Side-chain recognition between a minibinder and a bacterial prolyl isomerase

The target was a bacterial peptidyl-prolyl cis-trans isomerase, or a domain of one.

Target sequence: MTDLTKQDSRSLLCHMNIVLEDGSTAESTKSSGKPSRLNIGDGSLSPAFEDQLKDLNEGDKHQFTLAAKDAFGESNPDAVHYMDRSRFPADMELEEGVIVSFGGPGGSEIPGIIRDTAGDSITVDLNHPLAGRTITFELEVVSVITE

Its site combined nonpolar patches, exposed strand backbone and scattered charges. A 94-residue minibinder met this surface with a short strand, loops and three helices.

Starting binder sequence: HKYLKKVEMDEPLSPNLSDSFLKFSHLILSLILAKVLGEKPEEISDKDLFYYYRKLFILYLYYKRNGEKEKAEEVYKKFEELHEEFLKRKKERQ

Structure prediction before any mutation:
């Protein structure tokens, strides 16, 4: 019986250009000249991203847009925490924009960003920096690797 | 390192900790590295500073989690440079 999570192992070597909905920030492999390797079926890609790759061949150029739910998720109000100042080390200078590492059971670490220090408590945002963002990808397939 | 001090929380911390999410996050965010590691902090715009140091810290935690100590330290050093430049500019505007 075929594994439901993996059928064949296929990788693409792609140049990528990433554009956000405001058009002001783009990330690109083309400036370095080094394409990225995209492994299909190993769990390293979001399912919606992976679906966009399934029929691509060498030399193809493909543009697609992922809504936030299909990329890094919606911005989640429940990931915004309001914490008493006493929870932070006394020598830590807290200002809007400061990054703090938060720890939980099992030694996990998650970055949070300080959003507001003006009230009775510190506002901390644990959302991914791309949460809530619609992302457009522009791919150019350099080669297809089947292993 | 004052930004490495952990703050303990009693409730669940992460909106998503799945290996798939973290791998995809790493793939996409790491695209900045070739450009950013070579840039001087003082030459980077305010907007780009804010985007870069947030991404660098996430990349640092990923490399640290996966035992890639040399990459983690390189990325952290760059994060610290950009983060301090952002805070310096914020102080100067006040």
């Amino acid at each position: 019986m075929t594994d439901l999570t993996k059928q064949d192992s296929r990788s693409l070597l792609c140049h990528m250009n990433i554009v956000l909905e405001d058009g002001s920030t783009a990330e690109s492999t083309k400036s370095s000249g080094k394409p990225s390797r995209l492994n299909i079926g190993d769990g390293s890609l979001s399912p919606a991203f992976e679906d966009q790759l399934k029929d691509l061949n060498e030399g193809d150029k493909h543009q697609f847009t992922l809504a936030a739910k299909d990329a890094f998720g919606e911005s989640n109000p429940d990931a915004v925490h309001y914490m008493d100042r006493s929870r932070f080390p006394a020598d830590m200078e807290l200002e809007e924009g400061v990054i703090v590492s938060f720890g939980g059971p099992g030694g996990s670490e998650i970055p949070g960003i300080i959003r507001d220090t003006a009230g009775d408590s510190i506002t901390v945002d644990l959302n991914h920096p791309l949460a809530g963002r619609t992302i457009t990808f522009e791919l150019e397939v350099v080669s297809v690797i089947t292993e | 390192h004052k930004y490495l001090k952990k703050v303990e929380m009693d409730e669940p911390l992460s909106p998503n900790l799945s290996d798939s999410f973290l791998k995809f996050s790493h793939l996409i965010l790491s695209l900045i590295l070739a450009k950013v590691l070579g840039e001087k902090p003082e030459e980077i715009s305010d907007k780009d500073l804010f985007y870069y140091y947030r991404k660098l810290f996430i990349l640092y935690l990923y490399y640290k989690r996966n035992g890639e100590k040399e990459k983690a330290e390189e990325v952290y050093k760059k994060f610290e440079e950009l983060h301090e430049e952002f805070l310096k500019r914020k102080k100067e505007r006040q």

The binder's strand paired with target Ser101 and Gly103, and its first helix lay against target Ile18, Phe72 and His128. The second helix crossed target Ile99, Pro111 and Ile113, while the third reached target Glu96 through Ile99.

All structures and binding outcomes were computational estimates, and none was measured. Each round compared a variant with the template, the best design up to that point. Mutations were carried forward only when a variant became the new template.

1. Tryptophan in place of binder Val7, together with tyrosine in place of Phe50, was predicted to diminish binding greatly. Val7 had nestled among target Phe88, Val100 and Phe102 while pairing through its backbone, and Phe50 had rested on target Ile113. The variant could not be placed reliably on the target. A bulky indole may have disrupted the strand pairing, but neither mutation was tested alone.

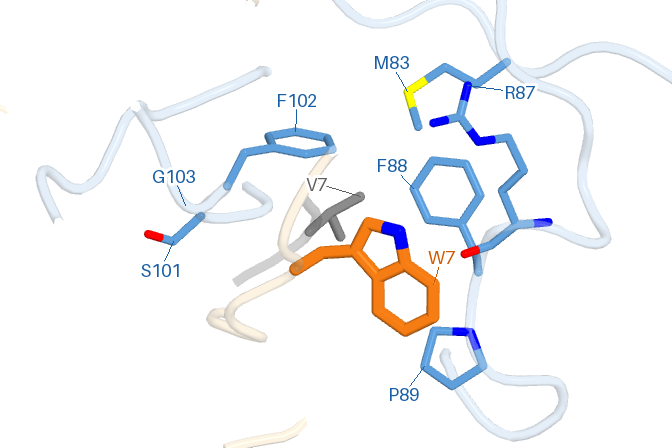
Tryptophan in place of binder Val7 near target Phe88, Ser101, Phe102 and Gly103, with the old side chain gray, the new one orange and target residues blue. Throughout, dashed lines are the polar contacts of just the one model drawn; some don't hold up in repeat predictions, and the text doesn't count them.

2. With tyrosine in place of binder Ser20, computed binding went down sharply. This first-helix serine had only grazed target Gly43 and Ser44. No dependable bound structure emerged, so a lack of room for the ring remained a conjecture.

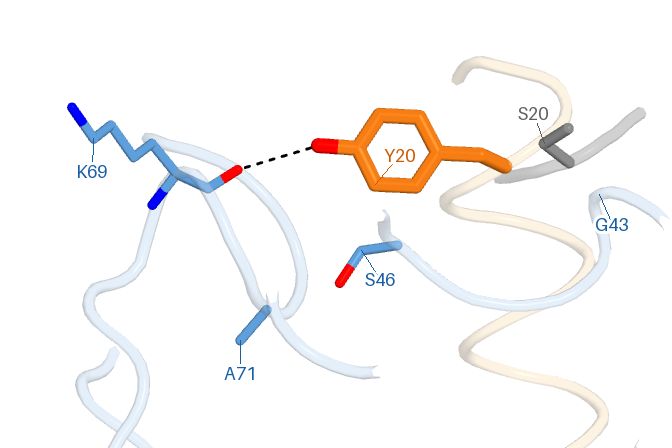
Tyrosine in place of binder Ser20, with target Gly43, Ser46, Lys69 and Ala71.

3. Glutamate in place of binder Phe50 was predicted to boost binding. Like the ring it replaced, glutamate lay against target Ile113, but it added a salt bridge to target Arg115. Binder Tyr51 and Arg54 also gained hydrogen bonds, to target Glu27 and the Asn127 backbone respectively. The carboxylate probably suited this spot because it offset the neighboring positive charges of target Arg115 and binder Arg54. This variant became the template.

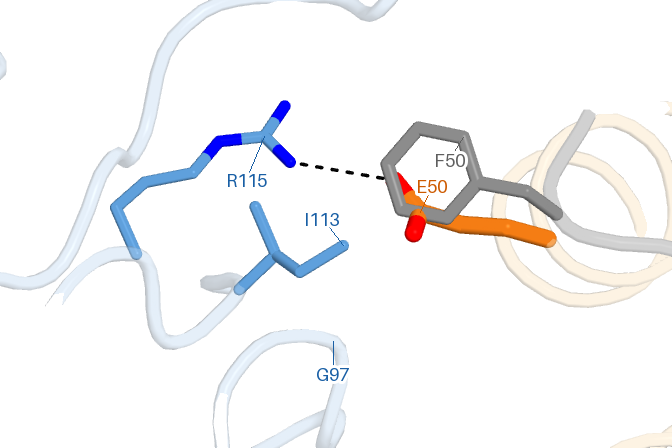
Glutamate in place of binder Phe50, with target Gly97, Ile113 and Arg115.

4. Tyrosine in place of binder Lys35 came out far behind in the prediction. The lysine had brushed target Ser31, and the tyrosine made similarly faint contact with target Ser28. Elsewhere, binder Ile28, Ala34 and Phe57 lost their packing against target Ile18, Ser32 and Ser101, respectively. In this template, accommodating the ring may have shifted the wider interface.

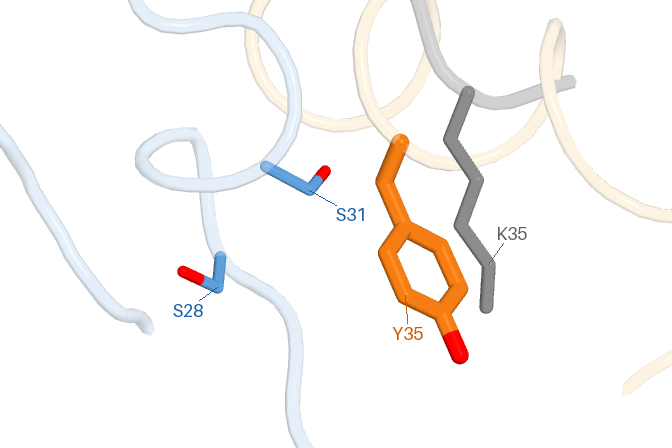
Tyrosine in place of binder Lys35, with target Ser28 and Ser31.

5. Predicted binding was much weaker with tryptophan in place of binder Phe24. The phenylalanine had sat among target Leu45, Ser46, Phe49 and Phe72, its backbone hydrogen-bonded to that of target Ser44. The variant's position on the target was uncertain. A pocket fitted to a phenyl ring plausibly could not accept the larger indole.

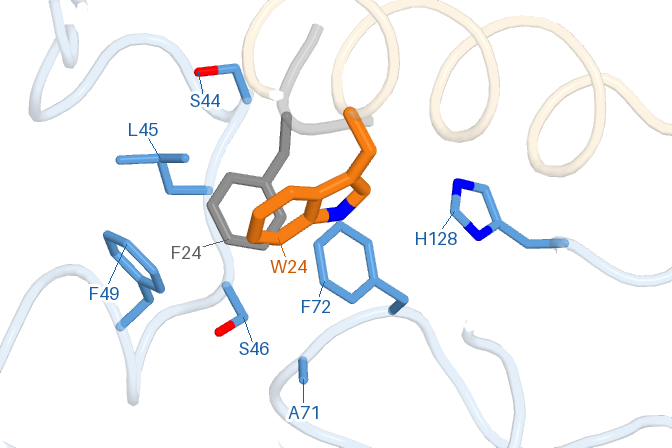
Tryptophan in place of binder Phe24, with target Leu45, Ser46, Phe49 and Phe72.

6. The variant with isoleucine in place of binder Phe86 was predicted to bind far worse. The third-helix phenylalanine had covered target Gly97, whereas isoleucine yielded no trustworthy complex. That modest original contact did not explain so large an effect.

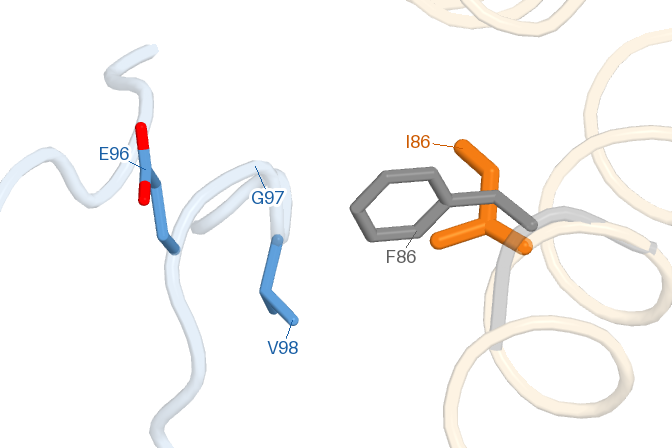
Isoleucine in place of binder Phe86, overlaid on the earlier design's pose, with target Glu96, Gly97 and Val98.

7. Arginine in place of binder Lys5 left computed binding about the same. It preserved the salt bridge to target Asp91 and added contact with target Pro89. Either positive side chain apparently served this loop, and the template kept lysine.

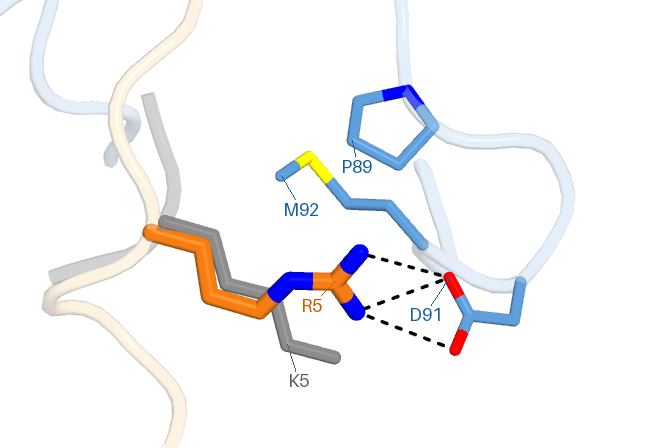
Arginine in place of binder Lys5, with target Pro89, Asp91 and Met92.

8. Serine in place of binder Lys47 came out roughly level in the prediction. The lysine had only skimmed target Ser24, and serine made no lasting contact. Binder Tyr51 also lost its hydrogen bond to target Glu27, suggesting that neither interaction mattered much here.

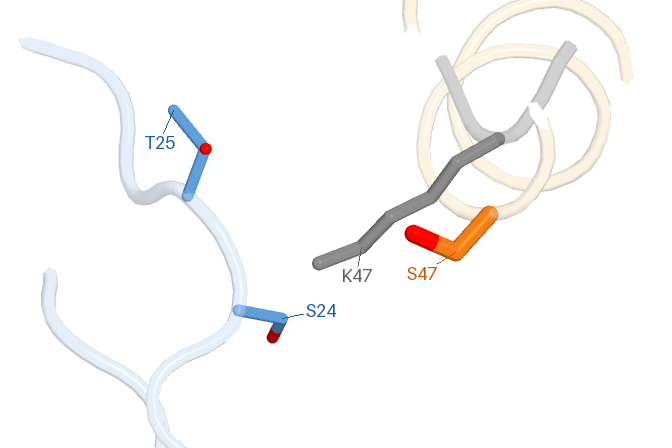
Serine in place of binder Lys47, with target Ser24 and Thr25.

9. Computed binding went down steeply with valine in place of binder Phe79. The ring had reached from the third helix to target Ile99, a contact the shorter valine did not maintain. Binder Lys55 and Ile58 gained packing, but binder Leu29, Ala34 and Glu50 lost theirs against target His128, Ser32 and Ile113. The large nonpolar side chain may have helped seat the whole binder.

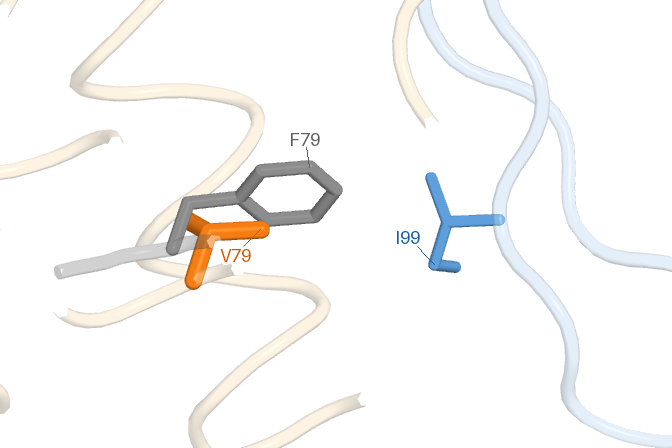
Valine in place of binder Phe79, with target Ile99.

10. Asparagine in place of binder Phe86 made little difference to predicted binding. Contact with target Gly97 disappeared, while binder Lys91 gained a salt bridge to target Glu93, perhaps in compensation. Loss of the ring alone therefore seemed unlikely to explain the isoleucine result in round 6. The template retained phenylalanine.

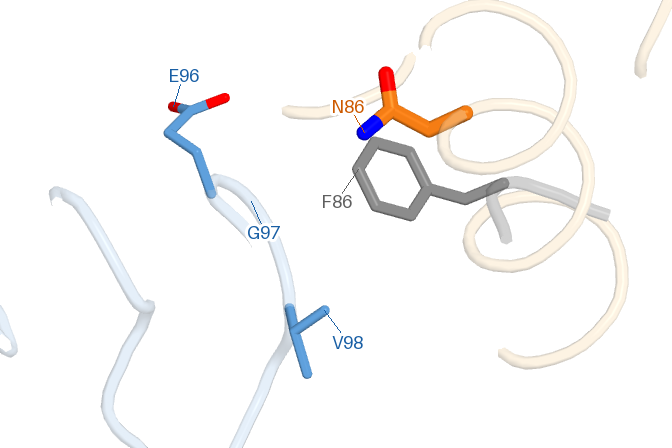
Asparagine in place of binder Phe86, with target Glu96, Gly97 and Val98.

11. Histidine in place of binder Leu31, combined with leucine in place of Ile32, was predicted to diminish binding. Leu31 had touched target Met16, Ile18 and Glu27. Histidine instead lay against target Thr29, Ser32 and Lys34, hydrogen-bonding to target Ser32 and Ser36. Binder position 32 stayed against target Glu27, while several other contacts shifted. The new polar bonds may not have repaid the lost nonpolar burial, although the two mutations were not separated.

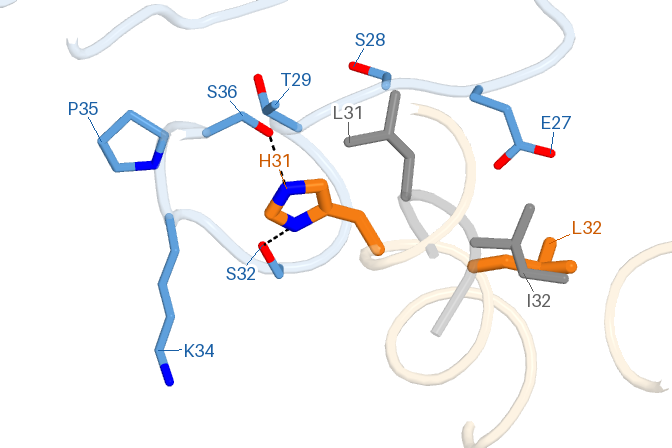
Histidine in place of binder Leu31 and leucine in place of Ile32, with target Glu27, Thr29, Ser32, Lys34 and Ser36.

12. With glycine in place of binder Ile32, computed binding went up. Side-chain packing against target Glu27 gave way to a hydrogen bond from the binder's backbone to that residue. Binder Pro15, Leu31 and Lys35 gained contacts with target Ala79, Thr29 and Ser31, while binder Ala34 parted from target Ser32. Glycine usually costs helix stability, but here it probably allowed a closer approach. The variant became the template.

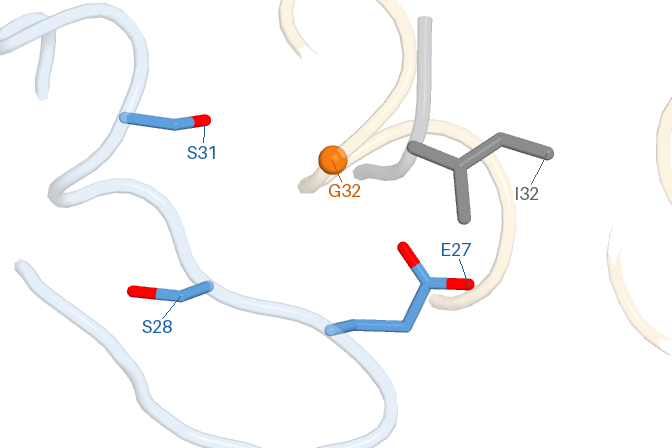
Glycine in place of binder Ile32, with target Glu27, Ser28 and Ser31.

13. Arginine in place of binder Tyr53, together with alanine in place of Phe57, came out ahead in the prediction. Arginine preserved both the hydrogen bond to the target Gly97 backbone and the contact with target Ile99. Alanine still touched target Pro111 but gave up Ile99 and Ser101. Meanwhile, binder Leu4 settled against target Ile99 and Val100, and binder Val7 reached target Met92, although two polar contacts elsewhere were lost. Removing aromatic bulk may have let the binder's amino-terminal segment fit more closely, but neither mutation could be credited alone. Both entered the template.

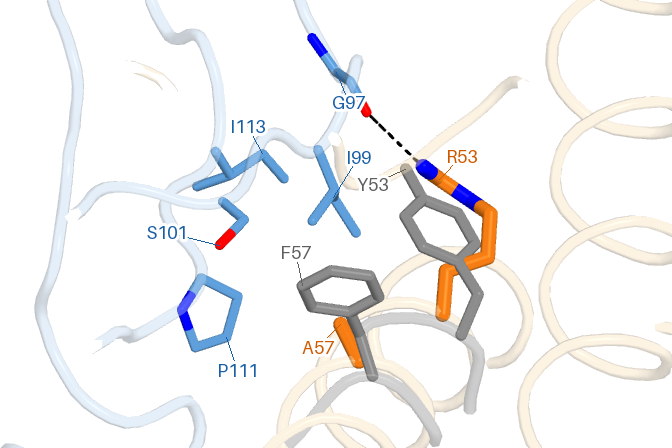
Arginine in place of binder Tyr53 and alanine in place of Phe57, with target Gly97, Ile99, Ser101 and Pro111.

14. Predicted binding was essentially unchanged with aspartate in place of binder Glu11. The shorter side chain lost its salt bridge to target Arg87, but neighboring binder Asp10 formed one instead. The loop apparently could supply that charge from either position.

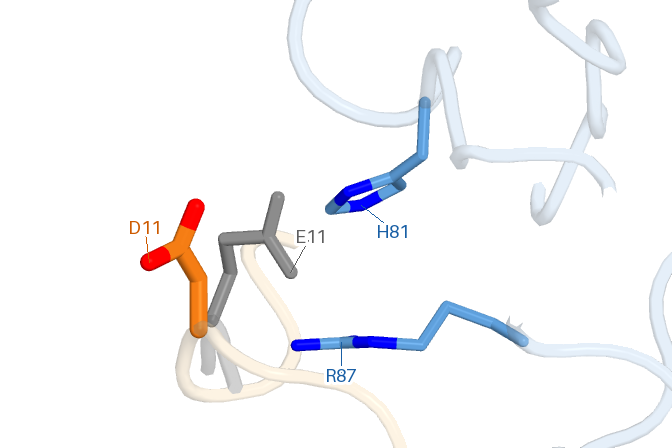
Aspartate in place of binder Glu11, with target His81 and Arg87.

15. Tyrosine in place of binder Lys35, now on the current template, left computed binding about level. Both side chains rested on target Ser31. The contrast with round 4 suggested that the intervening mutations, perhaps binder Gly32 one helical turn away, had made the ring tolerable. Lysine stayed.

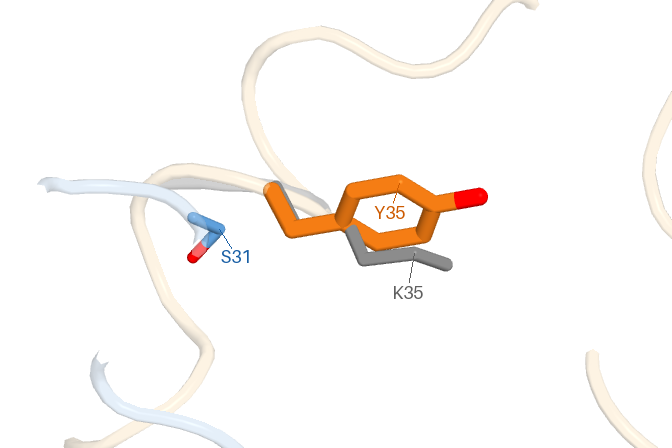
Tyrosine in place of binder Lys35, with target Ser31.

16. The variant with aspartate in place of binder Pro12 and glutamine in place of Glu39 was predicted to bind about as well as the template. Proline had lightly touched target His81 and Pro105, and aspartate grazed only His81. Neither residue at binder position 39 held any contact with the target. Both loop positions appeared peripheral.

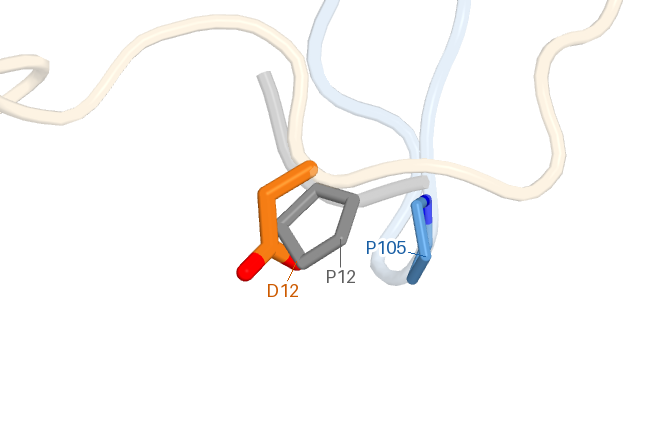
Aspartate in place of binder Pro12, with target Pro105.

The best design overall was the template from round 13, which differed from the start at Gly32, Glu50, Arg53 and Ala57. Its predicted binding was far stronger than that of the starting design, and its interface was modelled with confidence.

Final binder sequence: HKYLKKVEMDEPLSPNLSDSFLKFSHLILSLGLAKVLGEKPEEISDKDLEYYRRKLAILYLYYKRNGEKEKAEEVYKKFEELHEEFLKRKKERQ

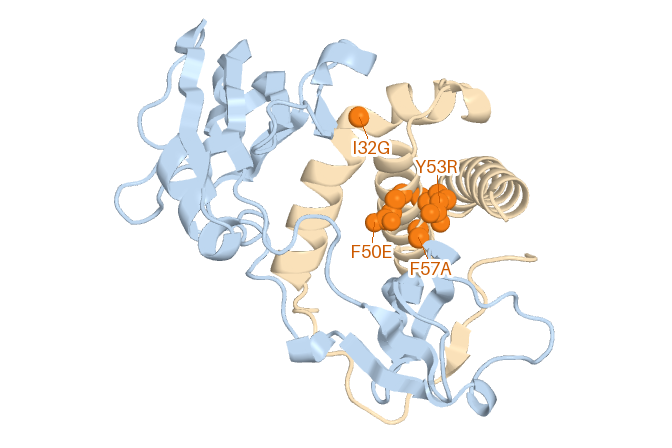
The whole final complex, with the target pale blue, the binder pale orange and side chains that differ from the start as orange spheres.

The predictions favored a binder with closely fitted nonpolar anchors: Phe24 in the pocket by target Phe49 and Phe72, and Phe79 against target Ile99. Less directly, paired mutations supported a compact binder Val7 on the strand and an aliphatic Leu31 against target Met16 and Ile18. Around these anchors, the predictions favored an acid at binder position 50 facing target Arg115, and glycine at binder position 32, offering its backbone to target Glu27. As a pair, they also favored a long hydrogen-bond donor at binder position 53 and a small side chain at 57.

The binder mutations to avoid, by prediction, were tyrosine at 20, tryptophan at 24, valine at 79 and isoleucine at 86, along with the pairs Trp7 with Tyr50 and His31 with Leu32. Tyrosine at 35 was tolerated only in the later template. Binder positions 5, 11, 12, 39 and 47 accepted the polar replacements tried, as 86 accepted asparagine, with little change in predicted binding.